# Fitting a minibinder to a strand edge of an NADPH-dependent FMN reductase

An exposed β-strand offers backbone hydrogen bonds, but water can satisfy those too. A binder must pair with the strand while also complementing the side chains around it. At this site on an NADPH-dependent FMN reductase from Eubacteriales, the neighbouring helices and loops mix nonpolar surface with charges of both signs.

Target sequence: MKALVILGSPRKKMNTDLLLEEVIRGLKSKQVEVDKVELSRLKFDPCISCYACGRTGACYKKDDMTEIYSKFDNSDIIVIGSPIYFNSVTAITKAMIDRCQSFWSSKYVLHHASIDKSKKRKGLFVGVGGAKQGKEGFIGATMVMDLFFKAINTVYMDNMLIDNTDEVFVGDSKEMLTAAYEMGVRLAEE

Starting binder sequence: GDDDDDDEELRRWLRRYAPYYLRFDDDDDDDEVQERTQVLFGSGDDDDASLQEIKLRATKKKGKITVRARVRFSDGRVREFEL

Folding the sequences together gives this model.
């Protein structure tokens, strides 16, 4: 069993990264092989709307996203973690998602998915807001994630939605870290 | 009572926003059950128990969608709603 864990934060060792590390620890406790990708370390361009993938089912651009497509395909578990900026995921997270237009096109336009549809993938989104978000503050991000997980043939199973981290640092919250660990275990066990 | 008003307000919020947390594929006519859990931290009022978990279950049967919500608060209370 393989998991792909994507960090959409521009900064390492902050709230989002700490939560993802606990999810990873939970996954590894169940012998899941984990591949962690930090989007801030990748060099890739956003989608340019060329529509080539509508004919081929694949993105023609060759950059650091090229390896990511096979990582999605080969994984049984997908975890996306992002700070919440302006009620949604970070710009770099959204750029990665937009570059996955090829999965959407292959599935819904060409009816010949370029991702393995027989594999039962499970998805977790971890969203982190510095300020209090209220009940509505995560909806933009979860709407983006809902369509994204559908495009990559993944069951959007769980969210972990954390706010007020400007006042309560994740590293100081045993409860948050424990919850993240347990979500990793849950993903491994179904 | 005040508890009844709070529950009705929560039900109204859940009914408004549950579709944004659960979506069925528009081109799928099959019966389907979807379930999604929201684990929440930091979103509550300090004076009241805050929402810690929202479990949404949507059932699509013969084109009709029914959504049930189970909500757990930080004080351990659980509420269930049919939306």
């Amino acid at each position: 069993m393989k998991a792909l864990v994507i960090l959409g934060s521009p900064r390492k060792k902050m709230n989002t990264d700490l939560l993802l590390e606990e999810v990873i620890r939970g996954l590894k406790s169940k012998q899941v092989e984990v591949d962690k990708v930090e989007l801030s370390r990748l060099k890739f361009d956003p989608c340019i709307s060329c529509y080539a993938c509508g004919r081929t089912g694949a993105c023609y651009k060759k950059d650091d996203m090229t390896e990511i497509y096979s990582k999605f395909d080969n994984s049984d578990i997908i975890v996306i973690g992002s700070p919440i900026y302006f009620n949604s995921v970070t710009a770099i997270t959204k750029a990665m998602i937009d570059r996955c237009q090829s999965f959407w096109s292959s599935k819904y336009v060409l009816h010949h998915a370029s991702i393995d549809k027989s594999k039962k993938r499970k998805g977790l989104f971890v969203g982190v807001g510095g300020a209090k978000q209220g009940k509505e503050g995560f909806i933009g991000a979860t709407m983006v994630m809902d369509l994204f997980f559908k495009a990559i043939n993944t069951v959007y199973m769980d969210n972990m939605l954390i706010d007020n981290t400007d006042e309560v640092f994740v590293g100081d919250s045993k409860e948050m870290l424990t919850a993240a660990y347990e979500m990793g275990v849950r993903l491994a066990e179904e | 009572g005040d508890d009844d008003d709070d529950d009705e307000e929560l039900r109204r919020w859940l009914r408004r926003y549950a579709p944004y947390y659960l979506r069925f594929d528009d081109d799928d006519d099959d019966d389907e059950v979807q379930e999604r859990t929201q684990v929440l931290f930091g979103s509550g009022d300090d004076d009241d128990a805050s929402l810690q978990e929202i479990k949404l279950r949507a059932t699509k049967k013969k084109g009709k969608i029914t959504v049930r919500a189970r909500v757990r608060f930080s004080d351990g209370r659980v509420r269930e709603f049919e939306l």

The 83-residue binder lays its first strand along target M157 to D163 and rests a helix near target I139. Every residue numbered above 100 here belongs to the target, and the rest to the binder. All structures and binding outcomes come from computation rather than experiment. Each trial alters the working design, the best so far, and is judged against it.

## Trial 1: R36W

Binder R36 forms a salt bridge with target D146, and both touches Y156 and hydrogen-bonds to its backbone. The predicted change in binding for R36W is a large decrease. No reliable placement emerges, plausibly because a bulky, neutral indole cannot replace arginine's charge pairing. R36 stays.

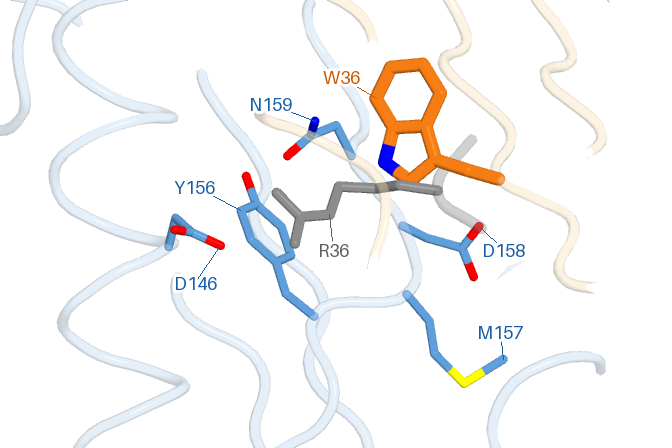
R36W beside target D146 and Y156, with the old side chain gray, the new one orange and target residues blue. Only one of the repeated predictions is pictured each time, with dashes for its possible hydrogen bonds; the discussion ignores those that don't recur across predictions.

## Trial 2: S43Y

S43, in a binder loop, hydrogen-bonds to target D163 through both backbone and side chain. With S43Y, the binder is predicted to hold the target less firmly. Its position becomes uncertain; tyrosine probably carries its hydroxyl too far out to copy serine's bond. The swap is dropped.

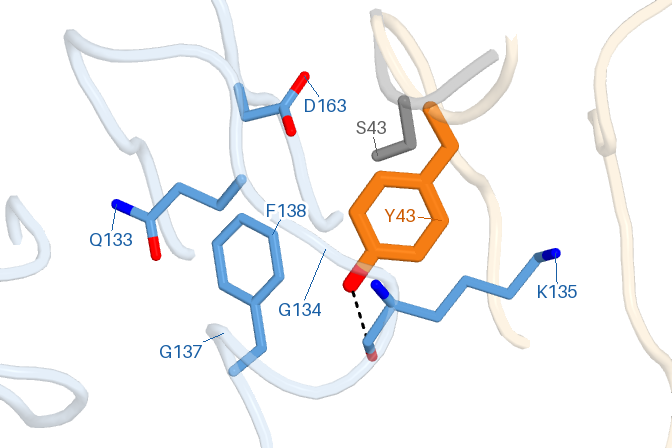
S43Y with target K135, F138 and D163.

## Trial 3: T37H

T37, on the binder's first strand, pairs its backbone with target M157 and N159. Under T37H, the interface is expected to weaken. The complex cannot be modelled confidently. Histidine has the same backbone groups, so its ring may be what fits poorly. T37 remains.

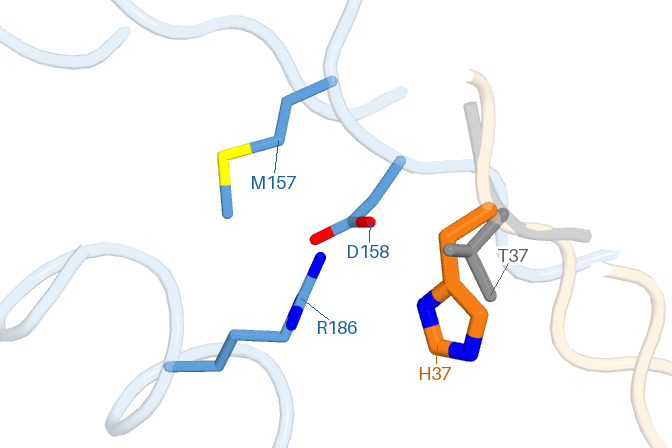
T37H near target M157, D158 and R186.

## Trial 4: R36N

This swap puts a short amide in place of the arginine that reaches target D146 and Y156. Carrying R36N, the binder is predicted to attach less firmly. Again no dependable pose results. Both replacements lack arginine's charge and flexible reach, suggesting that these matter, and R36 is kept.

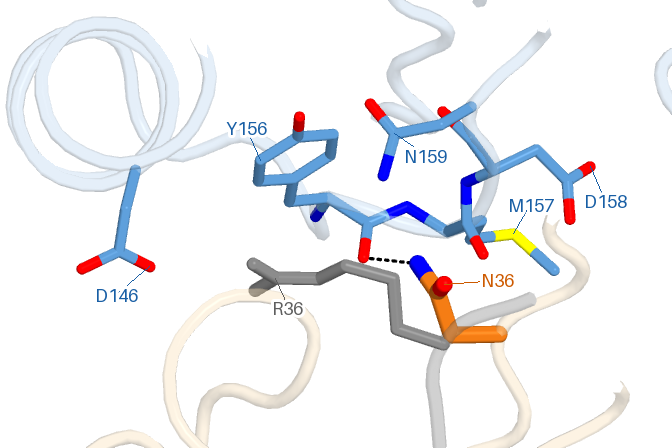
R36N with target D146 and Y156.

## Trial 5: L40F

L40, on the binder's pairing strand, touches target L161. After L40F, the binder shows a large predicted gain in affinity over the working design. F40 keeps L161 and reaches K135 and F138, so the broader ring probably fills space between the target's strand and helix. Elsewhere, binder Y20 gains a backbone hydrogen bond to T142, Y21 meets L161, and S43 meets K132. L40F is carried forward.

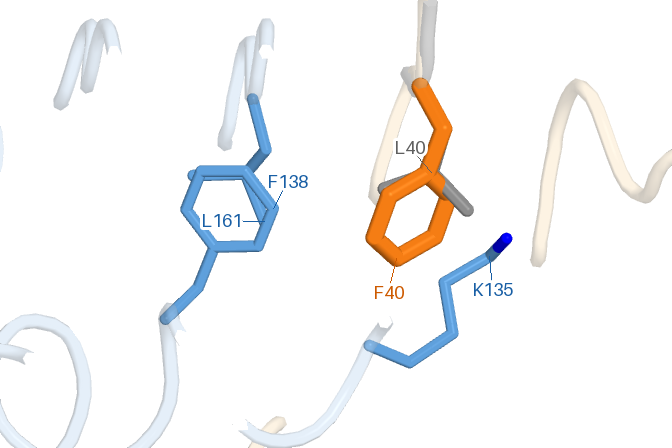
L40F among target K135, F138 and L161.

## Trial 6: Q38R

Q38, on the same strand, only brushes target N159 and L161. For Q38R, computed binding falls sharply. No trustworthy pose is found, though the longer, positive side chain might crowd the strand pair or repel nearby target R186. Q38 stays.

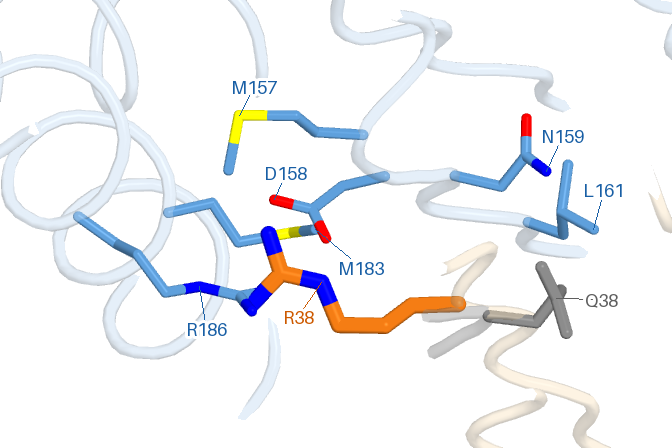
Q38R laid onto the earlier design's pose, near target N159, L161 and R186.

## Trial 7: Q52R

Q52, on the binder's second strand, hydrogen-bonds to target E175. With Q52R, the binder is predicted to hold the target more firmly. R52 forms a salt bridge with E175, and the added attraction likely outweighs the lost contact between binder S43 and target K132. The working design now carries L40F and Q52R.

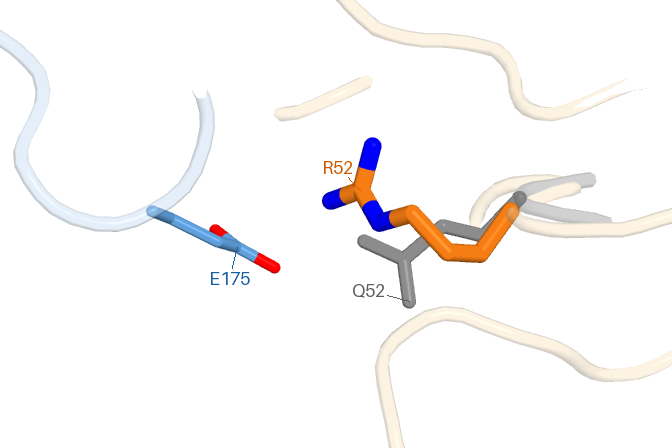
Q52R beside target E175.

## Trial 8: G42Y and S43Q

In the binder loop, G42 grazes target D163 and N164, while S43 hydrogen-bonds to D163. Under G42Y and S43Q together, the modelled interface becomes much weaker. Y42 finds no lasting partner, and Q43 merely skims D163, N164 and V168. Binder Y20 and Y21 lose hydrogen bonds, while R23 pairs with D146 but approaches the like charge of K150. Larger loop residues may shift the whole binder, though neither swap can be blamed alone. Both are dropped.

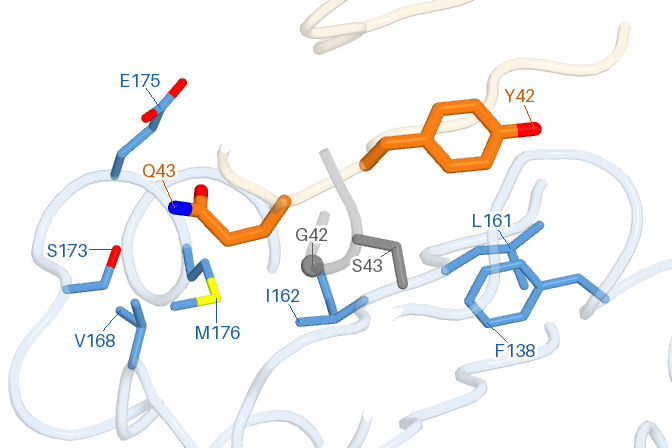
G42Y and S43Q, with the old binder laid onto the new pose, near target I162, V168 and E175.

## Trial 9: K61D

K61, on the binder's second strand, has no persistent contact with the target. Carrying K61D, the binder is expected to attach about as firmly. D61 also finds no partner, which probably explains why the charge reversal is tolerated. Binder W13 loses its contacts with target E136 at no apparent cost. K61 is retained.

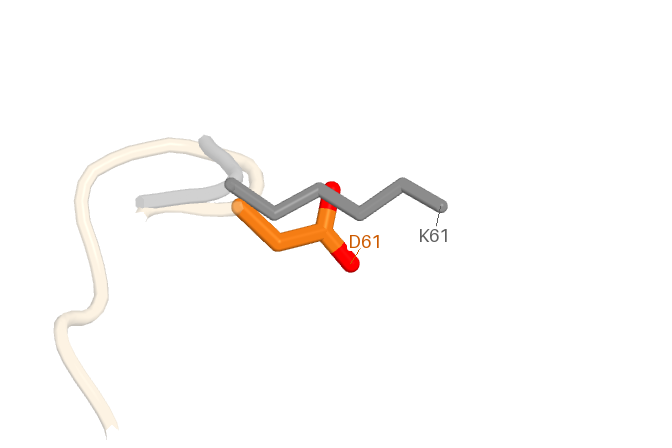
K61D, with no target residue close enough to draw.

## Trial 10: R23E

R23, in the loop after the binder's helix, lies against target D146. After R23E, the binder shows a large predicted loss of affinity. It has no convincing placement, and repulsion between glutamate and D146 is a likely cause. R23 stays.

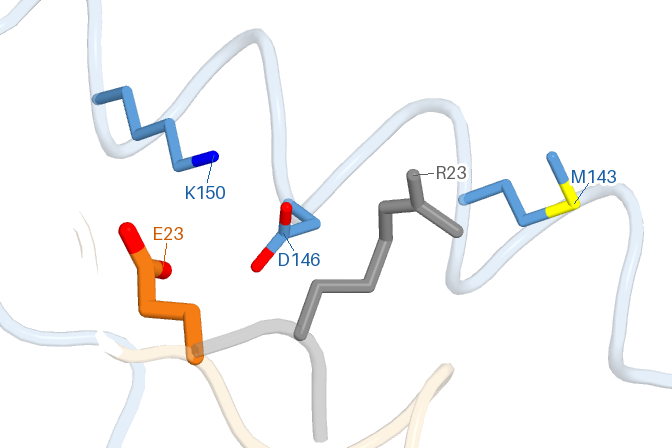
R23E with target M143, D146 and K150.

## Trial 11: Y17H and F40R

Y17, on the binder's helix, touches target E136 and I139, while F40 contacts K135, F138 and L161. The predicted effect of Y17H with F40R is a large decrease in binding. H17 keeps tyrosine's partners and adds a hydrogen bond to E136, whereas R40 makes only glancing contacts. Lost aromatic packing at position 40 is the likelier cause, but the trial does not separate the swaps. Neither is kept.

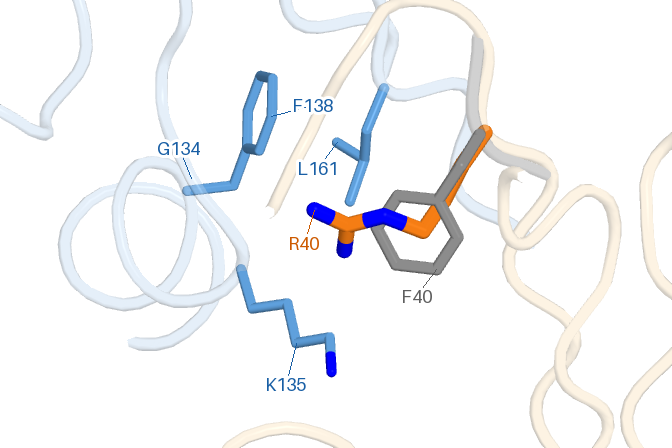
F40R among target G134, K135, F138 and L161.

## Trial 12: T37N

Binder T37 bonds through its backbone to target M157 and N159. With T37N, the binder is predicted to hold the target about as firmly. N37 preserves that pairing. Taken with T37H, this suggests that compact side chains fit where a ring does not. The working design keeps T37.

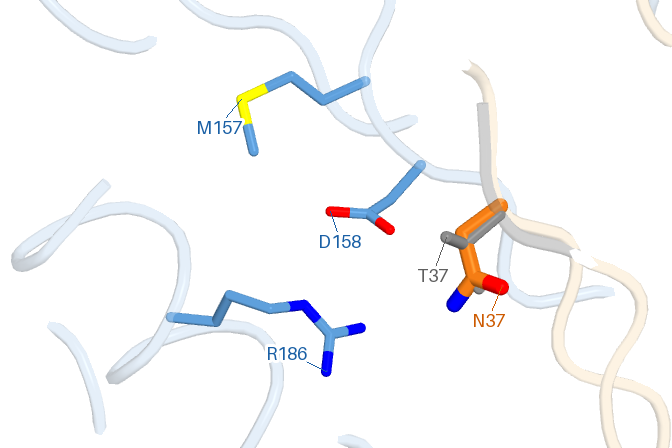
T37N near target M157, D158 and R186.

## Trial 13: Y17M

Binder Y17 rests against target E136 and I139. Under Y17M, the computed interface is about as strong as before. M17 retains only E136, binder W13 loses its packing against E136, and binder D25 gains a salt bridge with K150. These changes may offset one another, or the ring may contribute little. The swap is not adopted.

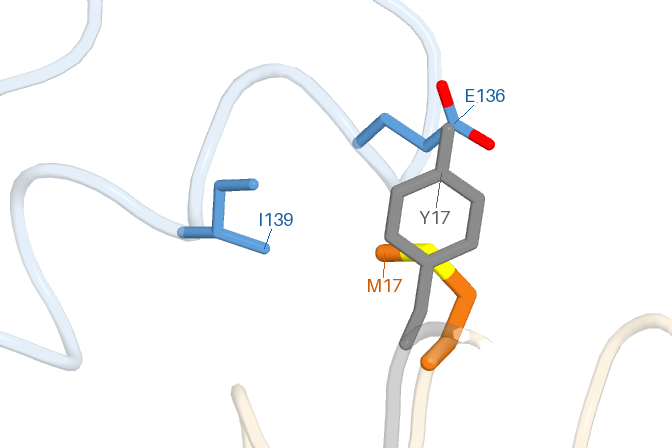
Y17M beside target E136 and I139.

## Trial 14: Y17V and L51I

Binder Y17 contacts target E136 and I139, and L51, in a binder loop, touches K135. Carrying Y17V and L51I, the binder is predicted to attach more firmly. V17 keeps E136, I51 keeps K135, and binder R16 gains a salt bridge with E136. The smaller valine may give R16 room, or isoleucine may fit better, so the credit cannot be assigned. Both swaps join the working design.

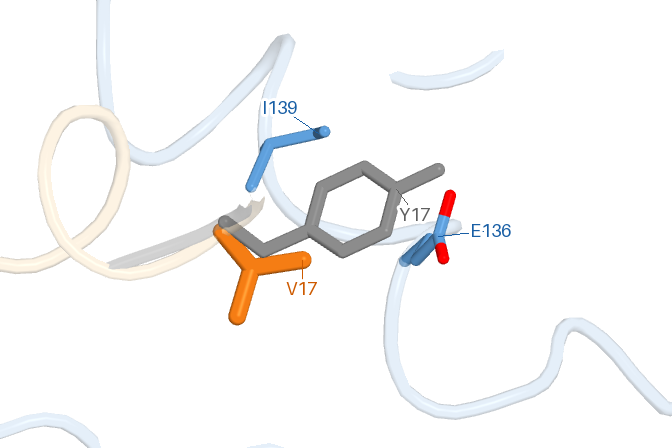
Y17V beside target E136 and I139.

## Trial 15: F40L

This swap restores the starting leucine where binder F40 meets target K135, F138 and L161. After F40L, the binder shows a predicted loss of affinity relative to the working design. L40 reaches only L161, and binder I51 loses K135. The reversal supports the inference that the ring bridges surfaces leucine cannot span. F40 stays.

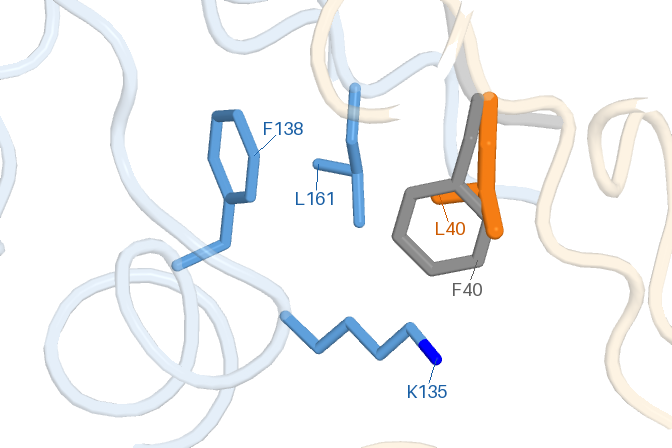
F40L among target K135, F138 and L161.

## The resulting design

The best design overall carries Y17V, L40F, L51I and Q52R. Its interface is modelled with confidence, and its predicted binding is far better than that of the starting design.

Final binder sequence: GDDDDDDEELRRWLRRVAPYYLRFDDDDDDDEVQERTQVFFGSGDDDDASIREIKLRATKKKGKITVRARVRFSDGRVREFEL

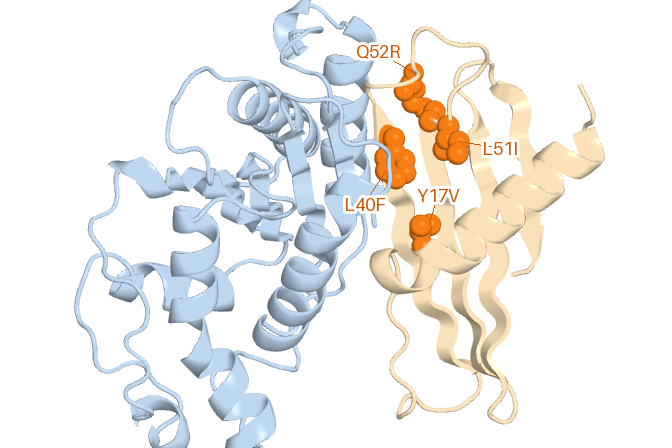
The whole final complex, with the target pale blue, the binder pale orange and the side chains changed by Y17V, L40F, L51I and Q52R as orange spheres.

## What this target wants from a binder

The predictions favor a strand whose backbone, at binder positions 37, 39 and 41, pairs with target M157 to D163, with aromatic side chains on both faces. F40 spans K135, F138 and L161, and is the single swap with the largest predicted gain. F41 lies against M160, I162 and M176, while Y20 and Y21 cover I139 from the binder's helix, although these three positions were never varied.

Around this core, the models favor arginine facing the target's acids: R36 and R23 at D146, R52 at E175, and possibly R16 at E136. They also favor a compact residue at 37 and a small glycine-serine pair at 42 and 43, beside D163. Position 17 appears not to need a ring, and valine there is favored in combination with I51.

The predictions argue against an acid facing D146, a neutral residue at 36, histidine at 37, arginine at 38, bulky residues in the loop at 42 and 43, and removal of the ring at 40.